Client: The target is a DUF1877 domain-containing protein from Bacteroidota, or possibly one domain of it: MGLNLHYWTDNDDLQETEEQHELHYLTRTFADFMFRKNVIMNEEEAELDQIGKITDIDISLIYQMLGYPQEIQIEHELELAQDEEAEQKILDNAEKIKIEIENNLDKVLSTINSLIEKLSKLENLNKLLLPTDYDTLNSEYYFSDFNIDKNNFGQDLRNFKRFLEFAKENGAKTVWFMFC

The starting minibinder is: SSRRRRRRGGSGYSRRKREYYERFVESIAEMGREAKSMLERGEDVARARRIIREAEATVEATRSEALAAVLAEALS

Predicted starting complex, target first:
């Protein structure tokens, strides 16, 4: 029952060929690690937050991509509203979040480029990460061998970069994630 | 098709966004129902609680009260 991340953009006409998709896709493992912040208990840090500290890179822009308030989601929220005050709160909150994320493509791409640059020079990233009590994922394998494509973190970041470049070439300005 | 008939499908992209969103909503509901069923049987309680935490983390990441309500209903 795992959830995958799919890229979405403000360009409604953006379409990938099968060959492009093979260069852009994100593994399910990437999605799993994106959610770790809220699964890990106690004073432990999620692996991606630790990577942000190790690299001194603010990764919050990547996390923010999970919460973009798409039209269909807003419509769903409004269906549950009890009165006009609740409706206005939903619309105001959606606008606030939308402002935070809109036009993020260049900033996210810059963040991904910085991560790749720093992490490609590290040896044994997997050995720099502190273990957690809830590690049911193979974090040692996933964070190993950054410069090799083996369904690992390095592959996911390079694919992400390629997608962002593709989306930018096609006029997109805003990018986010959809789960399915 | 569109709920309001005013919407045009254009390139089909909006229909795909709706389809993915609906599948996502159903996935959240299924996670909740699965975890609830496991807890009611007293089987795999640790796994059931992990499923709940994962669903809650997913919902929190979306910043959506509607998805939170979907999960809550599935667990009730």
């Amino acid at each position: 029952m795992g959830l995958n991340l799919h890229y979405w953009t403000d360009n409604d006409d953006l379409q990938e060929t099968e060959e492009q998709h093979e260069l852009h896709y994100l593994t399910r493992t990437f999605a799993d690690f994106m959610f770790r912040k809220n699964v890990i208990m106690n004073e432990e840090e999620a692996e991606l937050d630790q990577i942000g500290k190790i690299t001194d890179i603010d990764i919050s822009l990547i996390y923010q991509m999970l919460g973009y308030p798409q039209e269909i989601q807003i419509e769903h929220e409004l269906e549950l509203a009890q009165d006009e005050e609740a409706e206005q709160k939903i619309l105001d909150n959606a606008e606030k979040i939308k402002i935070e994320i809109e036009n993020n493509l260049d900033k996210v791409l810059s963040t991904i480029n910085s991560l790749i640059e720093k992490l490609s020079k590290l040896e044994n990233l997997n050995k720099l990460l502190l273990p957690t009590d809830y590690d049911t994922l193979n974090s040692e394998y996933y964070f190993s061998d950054f410069n090799i494509d083996k369904n690992n973190f390095g592959q996911d970041l390079r694919n992400f970069k390629r997608f962002l470049e593709f989306a930018k070439e096609n006029g997109a300005k805003t990018v986010w994630f959809m789960f399915c | 098709s569109s709920r309001r008939r005013r919407r045009r499908g254009g390139s089909g992209y909006s229909r795909r966004k709706r389809e993915y969103y609906e599948r996502f909503v159903e996935s959240i509901a299924e996670m909740g129902r699965e975890a609830k069923s496991m807890l009611e049987r007293g089987e795999d309680v640790a796994r059931a609680r992990r499923i709940i935490r994962e669903a809650e983390a997913t919902v929190e990441a979306t910043r959506s009260e509607a998805l939170a309500a979907v999960l809550a209903e599935a667990l009730s």

What is the site like?

Consultant: The binder's first helix lies against target strand residues His6, Trp8 and Met178 to Cys180, and against Ile72 and His76 on a target helix. Its second helix meets target Phe35 and Asn38, and the turn into its third meets target Glu77. All structures and outcomes here are computed, with no experiment behind them.

Client: The first step puts alanine in place of the binder's Ser11, leucine in place of Tyr20 and valine in place of Phe24. What happens?

Consultant: Ser11 has no steady partner, Tyr20 covers target His6, Trp8, Met178 and Cys180, and Phe24 meets target Leu3 and Phe179. The variant scores far below the start and cannot be placed reliably. Smaller side chains probably leave the strands poorly covered.

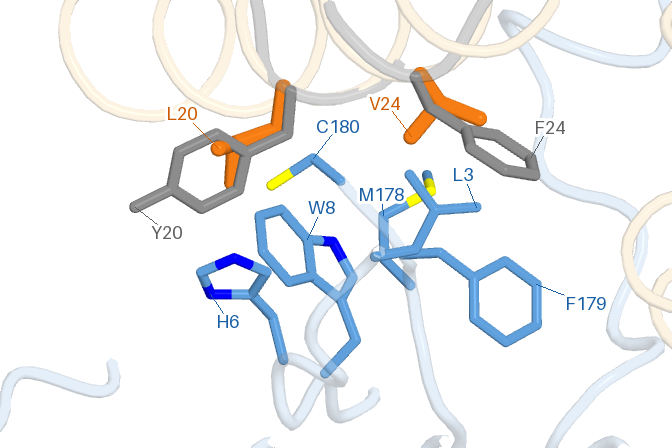
Leucine in place of Tyr20 and valine in place of Phe24 near target Trp8 and Phe179, with old side chains gray, new ones orange and target residues blue. Dashes in these pictures mark polar contacts in a single prediction; some don't hold up in repeat predictions, and the text doesn't count them.

Client: What about tyrosine in place of Arg18, leucine in place of Glu65 and arginine in place of Ala66?

Consultant: Arg18 rests on target Ile72. The other two open the third helix with backbone hydrogen bonds to target Glu77, and Ala66 also touches target His76. The predicted effect is strongly negative, with no dependable pose. Arginine may crowd that close approach.

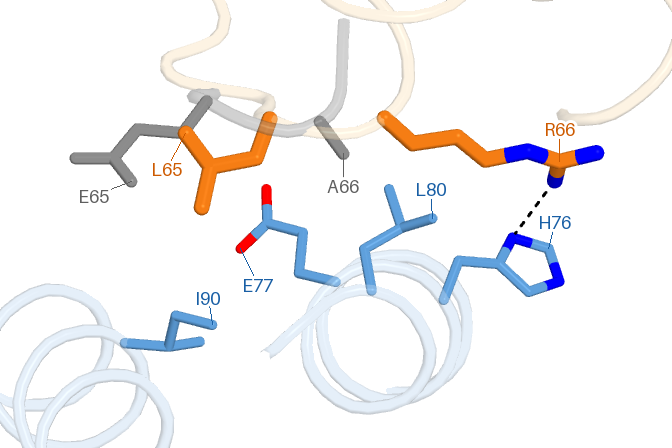
Arginine in place of Ala66 and leucine in place of Glu65, by target His76 and Glu77.

Client: And isoleucine in place of Arg18, tryptophan in place of Phe24 and phenylalanine in place of Ala66?

Consultant: The originals touch target Ile72, Phe179 and His76, respectively. This ranks far lower, and its placement is uncertain. The larger rings may not fit.

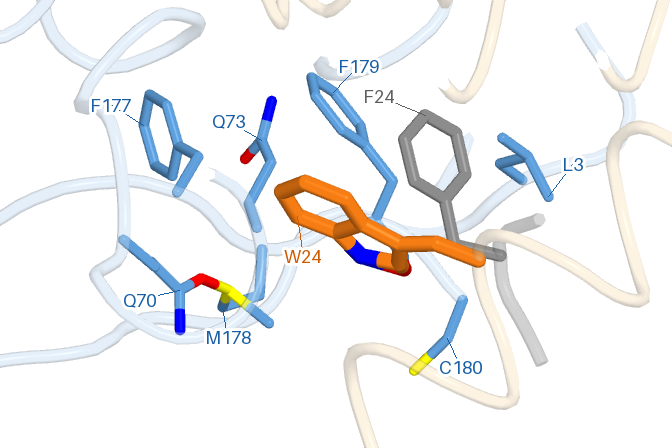
Tryptophan in place of Phe24, near target Leu3 and Phe179.

Client: Histidine in place of Val25, arginine in place of Ser64 and asparagine in place of Ala66?

Consultant: Val25 and Ala66 both lean on target His76, while Ser64 hydrogen-bonds to target Glu77. These mutations are predicted to diminish binding sharply. No clear pose emerges, perhaps because this patch needs compact partners.

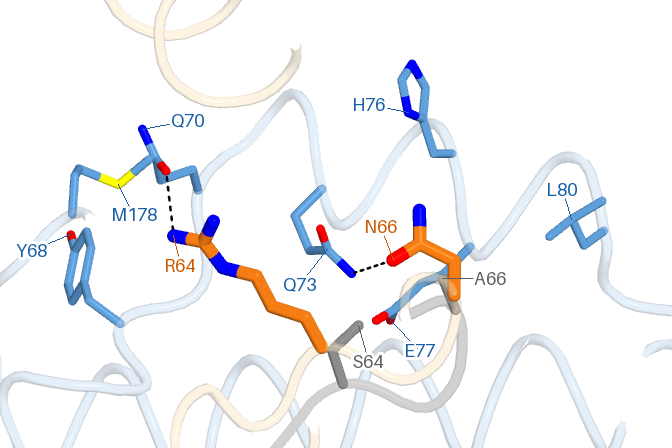
Arginine in place of Ser64 and asparagine in place of Ala66, near target Gln73, His76 and Glu77.

Client: How about valine in place of Arg16, leucine in place of Tyr21 and serine in place of Ala66?

Consultant: Arg16 grazes target Trp8, and Ala66 adjoins target Glu77. Tyr21 nestles among target Ile72, Gln73, His76 and Met178, hydrogen-bonding to the histidine. The result scores far below the start, without a trustworthy pose. Losing tyrosine's ring and hydroxyl is one plausible cause.

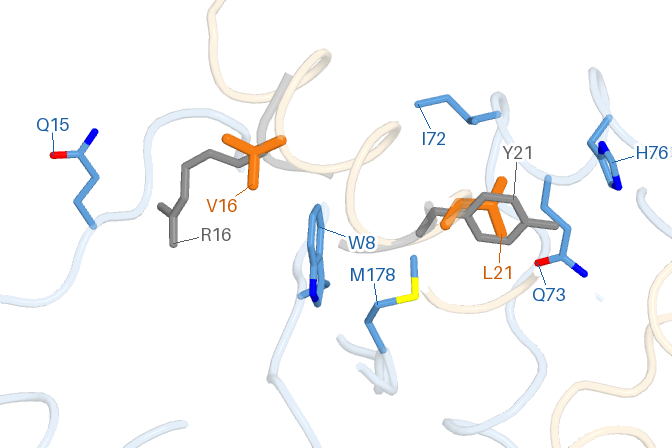
Leucine in place of Tyr21 and valine in place of Arg16, with target Trp8, Ile72 and His76.

Client: Lysine in place of Phe24, leucine in place of Glu65 and glycine in place of Ala66?

Consultant: Phe24 covers target Leu3 and Phe179, and the others hold target Glu77. The variant ranks much lower, with no settled placement. Lysine would bring charge to an oily patch, and glycine may loosen the helix.

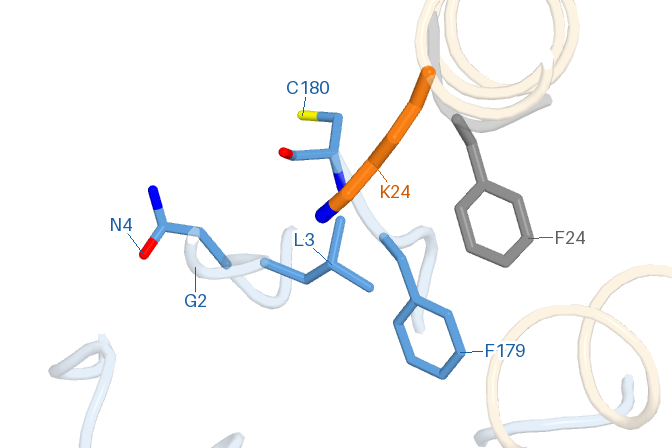
Lysine in place of Phe24 near target Leu3 and Phe179, with the variant laid onto the earlier pose.

Client: What of histidine in place of Tyr13, asparagine in place of Tyr20 and lysine in place of Ala66?

Consultant: Both tyrosines touch target Trp8, and Ala66 sits against target His76 and Glu77. The predicted effect is heavily negative. The pose is unresolved, so lost strand coverage and crowding by lysine are only guesses.

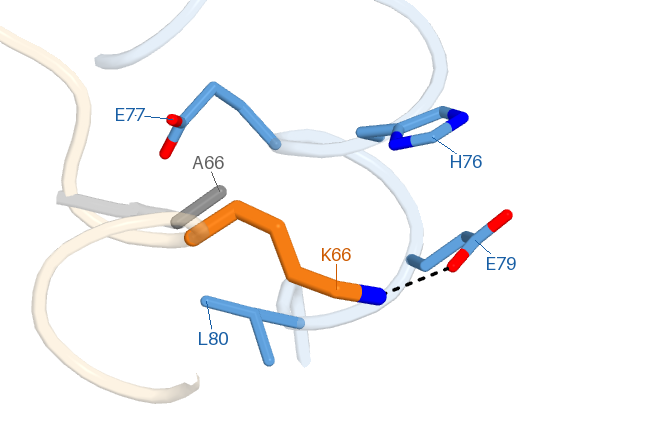
Lysine in place of Ala66, near target His76, Glu77 and Leu80.

Client: Glutamate in place of Arg18, leucine in place of Tyr21 and serine in place of Ala66?

Consultant: All three face the target helix carrying Ile72 and His76. This scores far below the start and has no reliable pose. Leucine and serine recur here with a different companion, which casts suspicion on that pair without separating them.

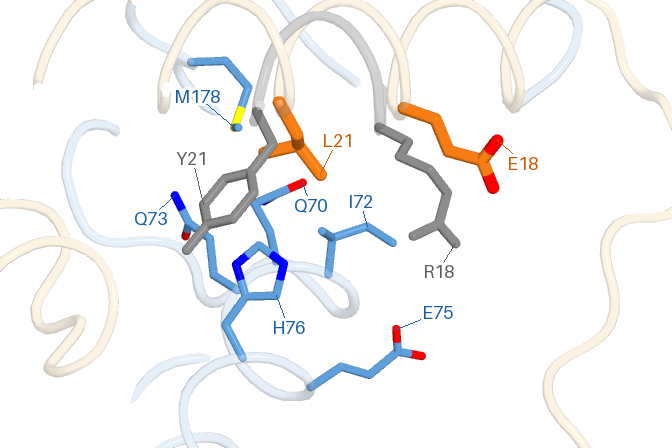
Leucine in place of Tyr21 and glutamate in place of Arg18, by target Ile72, Glu75 and His76.

Client: And asparagine in place of Tyr13, leucine in place of Arg16 and valine in place of Glu60?

Consultant: Tyr13, in a loop, contacts target Trp8, Thr9 and Asp12. Arg16 only brushes target Trp8, as Glu60 does target Asn38. The variant ranks higher and becomes the working design, with all three mutations carried forward. Asn13 hydrogen-bonds to target Gln15 and the backbone of Asp12 and Leu14. Leu16 settles on target Trp8, and Val60 on target Asn38. Nonpolar groups may pack better here than flexible charged ones, though no single mutation can be credited.

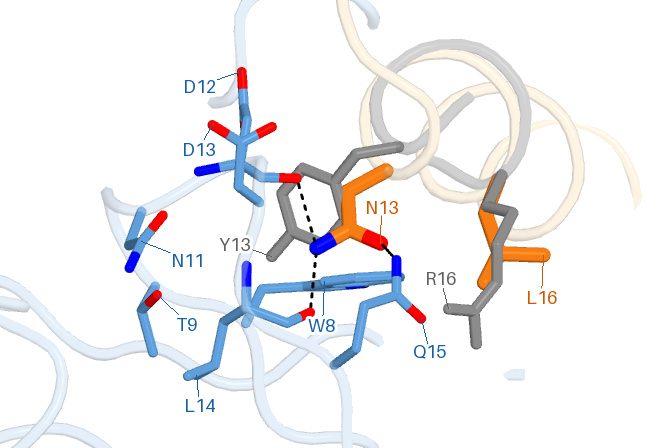
Asparagine in place of Tyr13 and leucine in place of Arg16, near target Trp8, Asp12 and Gln15.

Client: In the second helix, what about aspartate in place of Glu54, glycine in place of Ala57 and valine in place of Thr58?

Consultant: Glu54 touches target Met1, Ala57 target Asn38 and Val39, and Thr58 target Phe179. The set is predicted to boost binding, and all three join the working design. Asp54 keeps its predecessor's contact, adds target Phe35 and hydrogen-bonds to target Tyr134. Gly57's backbone bonds to target Asn38, while Val58 lies among target Met1, Leu3, Phe35 and Phe179. Binder Arg50 also gains a backbone bond to target Tyr134. Shorter side chains may let the helix approach, with valine suiting the oily cluster.

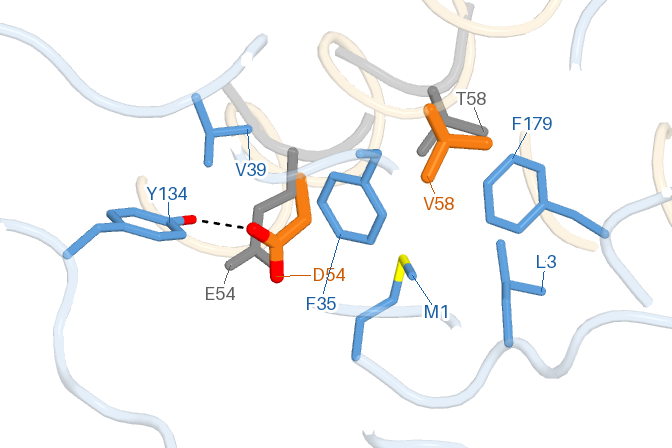
Valine in place of Thr58 and aspartate in place of Glu54, with target Met1, Phe35 and Tyr134.

Client: Proline in place of Ser2, methionine in place of Tyr20 and leucine in place of Val25?

Consultant: Ser2 has no lasting contact, Tyr20 covers target His6, Trp8 and Cys180, and Val25 meets target His76. This scores far below the working design. The replacements keep those partners, but the second helix loses backbone bonds to target Tyr134 and Asn38. The local contacts don't explain the drop.

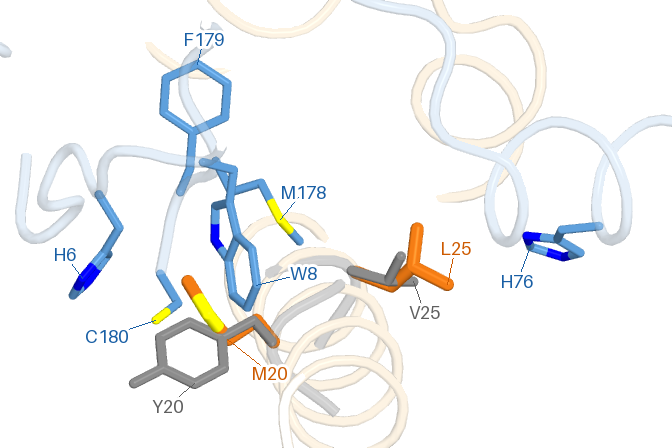
Methionine in place of Tyr20 and leucine in place of Val25, near target Trp8 and His76.

Client: Suppose methionine in place of Tyr20 comes with arginine in place of Lys17 and leucine in place of Glu65?

Consultant: Tyr20 and Lys17 share target Trp8, and Lys17 also bonds to target Thr9 and Asp12. Glu65 sits near the like charge of target Glu77. The ranking is about level, so the working design stays. Arg17 keeps the salt bridge to target Asp12 but loses the Thr9 bond, Met20 adds target Met178, and Leu65 keeps its backbone bond without the repulsion. Methionine thus looks tolerable, pointing to Leu25 or Pro2 in the previous step, unless its companions compensate here.

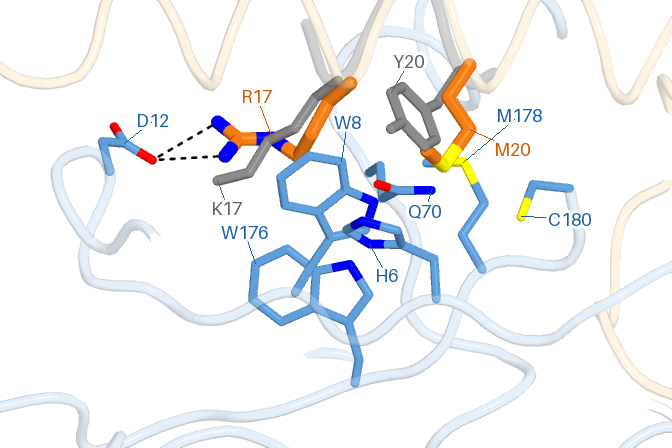
Arginine in place of Lys17 and methionine in place of Tyr20, by target Trp8, Asp12 and Met178.

Client: Asparagine in place of Arg7, tyrosine in place of Gly12 and phenylalanine in place of Arg63?

Consultant: Arg7 has no steady partner, and Gly12 skims target Asp12. Arg63, in the loop after the second helix, lies on target Ile97 and pairs with target Glu100. The predicted effect is negative. Phe63 trades both partners for target Gly67, while Asn7 and Tyr12 touch little or nothing. The missing salt bridge probably matters.

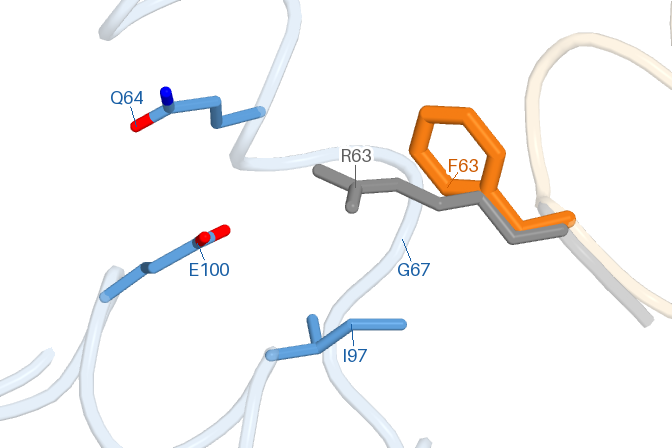
Phenylalanine in place of Arg63, with target Gly67, Ile97 and Glu100.

Client: What about asparagine in place of both Arg6 and Arg7, with leucine in place of Gly57?

Consultant: Neither arginine holds the target, whereas Gly57 bonds to target Asn38. The variant ranks far lower. Leu57 reaches target Phe35, Val39 and Tyr134, but the backbone bond goes, and binder Arg50 loses target Tyr134 and Thr136. Bulk may wedge the helix away.

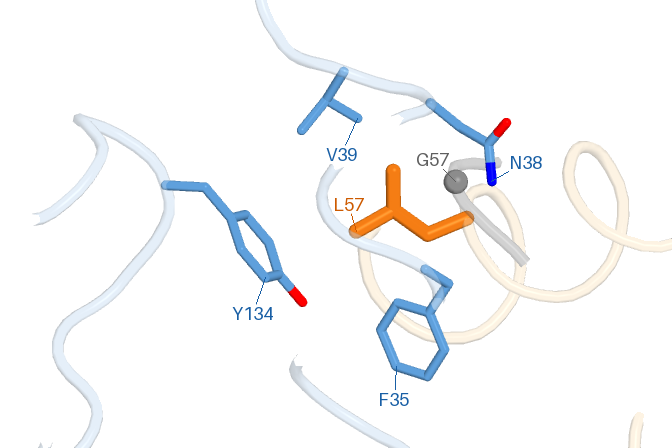
Leucine in place of Gly57, among target Phe35, Asn38, Val39 and Tyr134.

Client: Lysine in place of Arg50, alanine in place of Asp54 and asparagine in place of Ala61?

Consultant: Arg50 and Asp54 both hydrogen-bond to target Tyr134, and Ala61 touches target Leu66. This is predicted to diminish binding. Asn61 gains bonds to target Asn38 and the backbone of Phe35, but both bonds to target Tyr134 vanish, and Ala54 hardly reaches the surface. The gains apparently don't cover the losses.

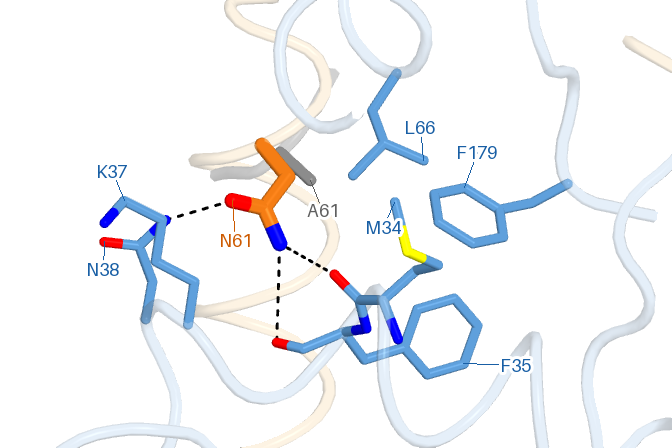
Asparagine in place of Ala61, near target Phe35, Asn38 and Leu66.

Client: And methionine in place of both Phe24 and Gly57, with histidine in place of Ala66?

Consultant: Phe24 meets target Phe179, while Gly57 and Ala66 make backbone bonds to target Asn38 and Glu77. It scores far below the working design. Met24 keeps its partner and Met57 touches target Phe35 and Val39, but the binder shifts and both backbone bonds disappear. Crowding at the two small positions seems likely.

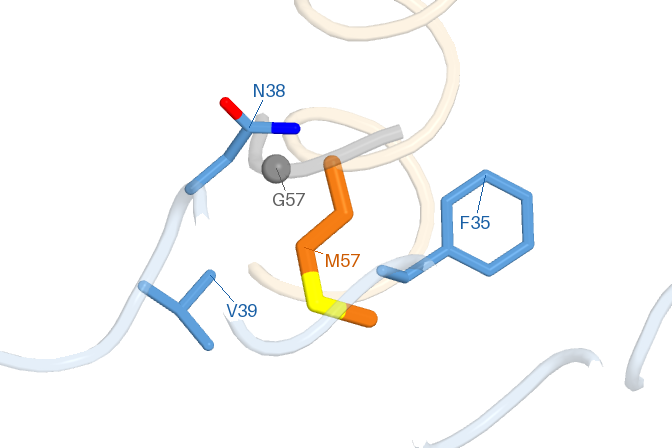
Methionine in place of Gly57, by target Phe35, Asn38 and Val39.

Client: Tyrosine in place of Arg7, threonine in place of Ser11 and serine in place of Ala66?

Consultant: Arg7 lacks a regular contact, Ser11 brushes target Asp12, and Ala66 fits against target His76 and Glu77. The predicted effect is strongly negative. Tyr7 finds a patch around target Ile74 and Leu91, Thr11 meets target Asp10, and Ser66 adds a bond to target Glu77. However, the binder moves, and target His76 loses its bond to binder Tyr21 and its contact with binder Val25. The new contacts may come at the expense of more valuable ones.

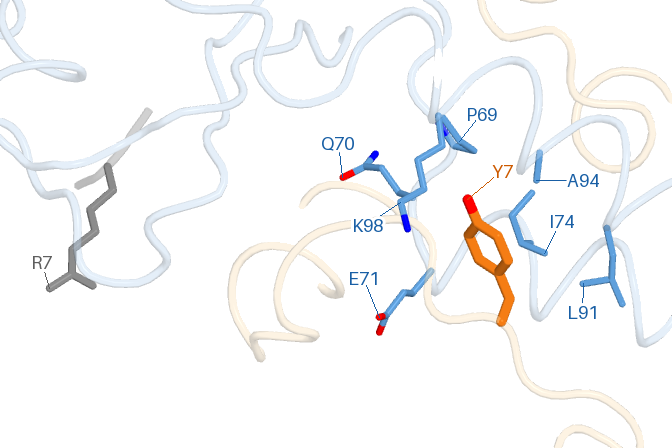
Tyrosine in place of Arg7 near target Pro69, Ile74 and Leu91, with the old binder laid onto the new pose.

Client: How about tyrosine in place of Asn13, arginine in place of Leu16 and aspartate in place of Ser64?

Consultant: In the working design, Asn13 now only grazes target Asp12. Leu16 rests on target Trp8, and Ser64 bonds to target Glu77. The variant ranks lower. Tyr13 lies against target Asp12, Arg16 scarcely reaches target Trp8, and Asp64 touches target Gln73 while bringing negative charge beside target Glu77. The pose moves and contacts with target His76 are lost. Repulsion and looser packing could both contribute.

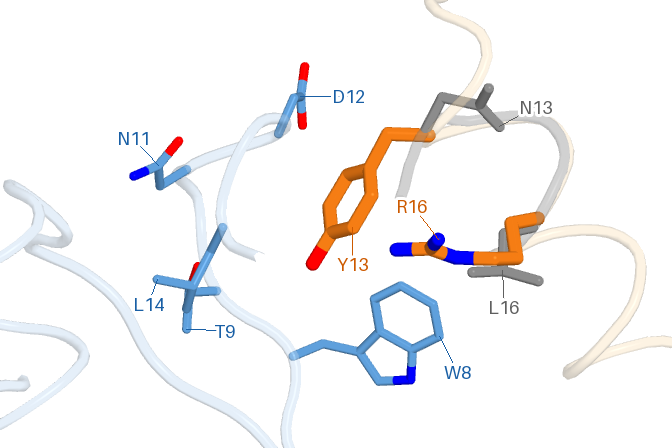
Tyrosine in place of Asn13 and arginine in place of Leu16, near target Trp8 and Asp12.

Client: Which design comes out best overall?

Consultant: The working design with Asn13, Leu16, Asp54, Gly57, Val58 and Val60, which scores far above the start and has a confidently predicted interface: SSRRRRRRGGSGNSRLKREYYERFVESIAEMGREAKSMLERGEDVARARRIIRDAEGVVVATRSEALAAVLAEALS

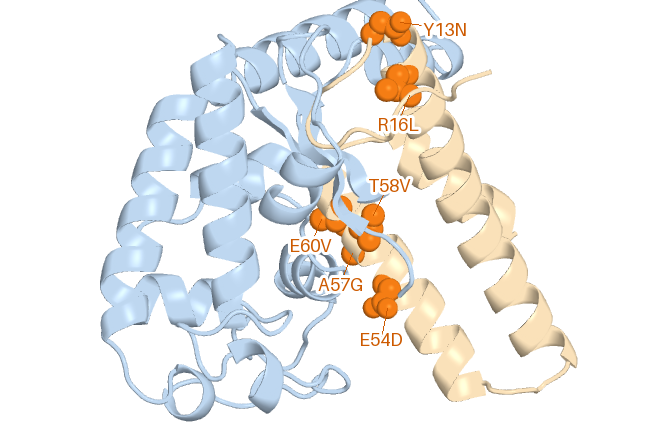
The whole final complex, with the target pale blue, the binder pale orange and side chains that differ from the start as orange spheres.

Client: So what does this target want from a binder?

Consultant: The mutations come in groups, so individual preferences are inferences. On the first helix, the predictions favor Tyr21 and a compact Val25 against target His76, Phe24 on target Phe179, and nonpolar Leu16 on target Trp8. Binder position 20 seems to accept tyrosine or methionine over the strands, and position 17 lysine or arginine opposite target Asp12.

On the second helix, they favor Arg50 and Asp54 at target Tyr134, glycine at 57 and valine at 60 beside target Asn38, and Val58 in the hydrophobic cluster around target Phe35. Beyond it, they favor Arg63 paired with target Glu100, and small Ser64 and Ala66 at target Glu77.

They argue against bulk at binder position 57, negative charge at 64 and giving up the rings at 21 and 24. Every variant replacing Ala66 also ranks far lower, though always alongside other mutations. Above all, avoid adding contacts at the cost of those with target His76, Asn38 and Tyr134.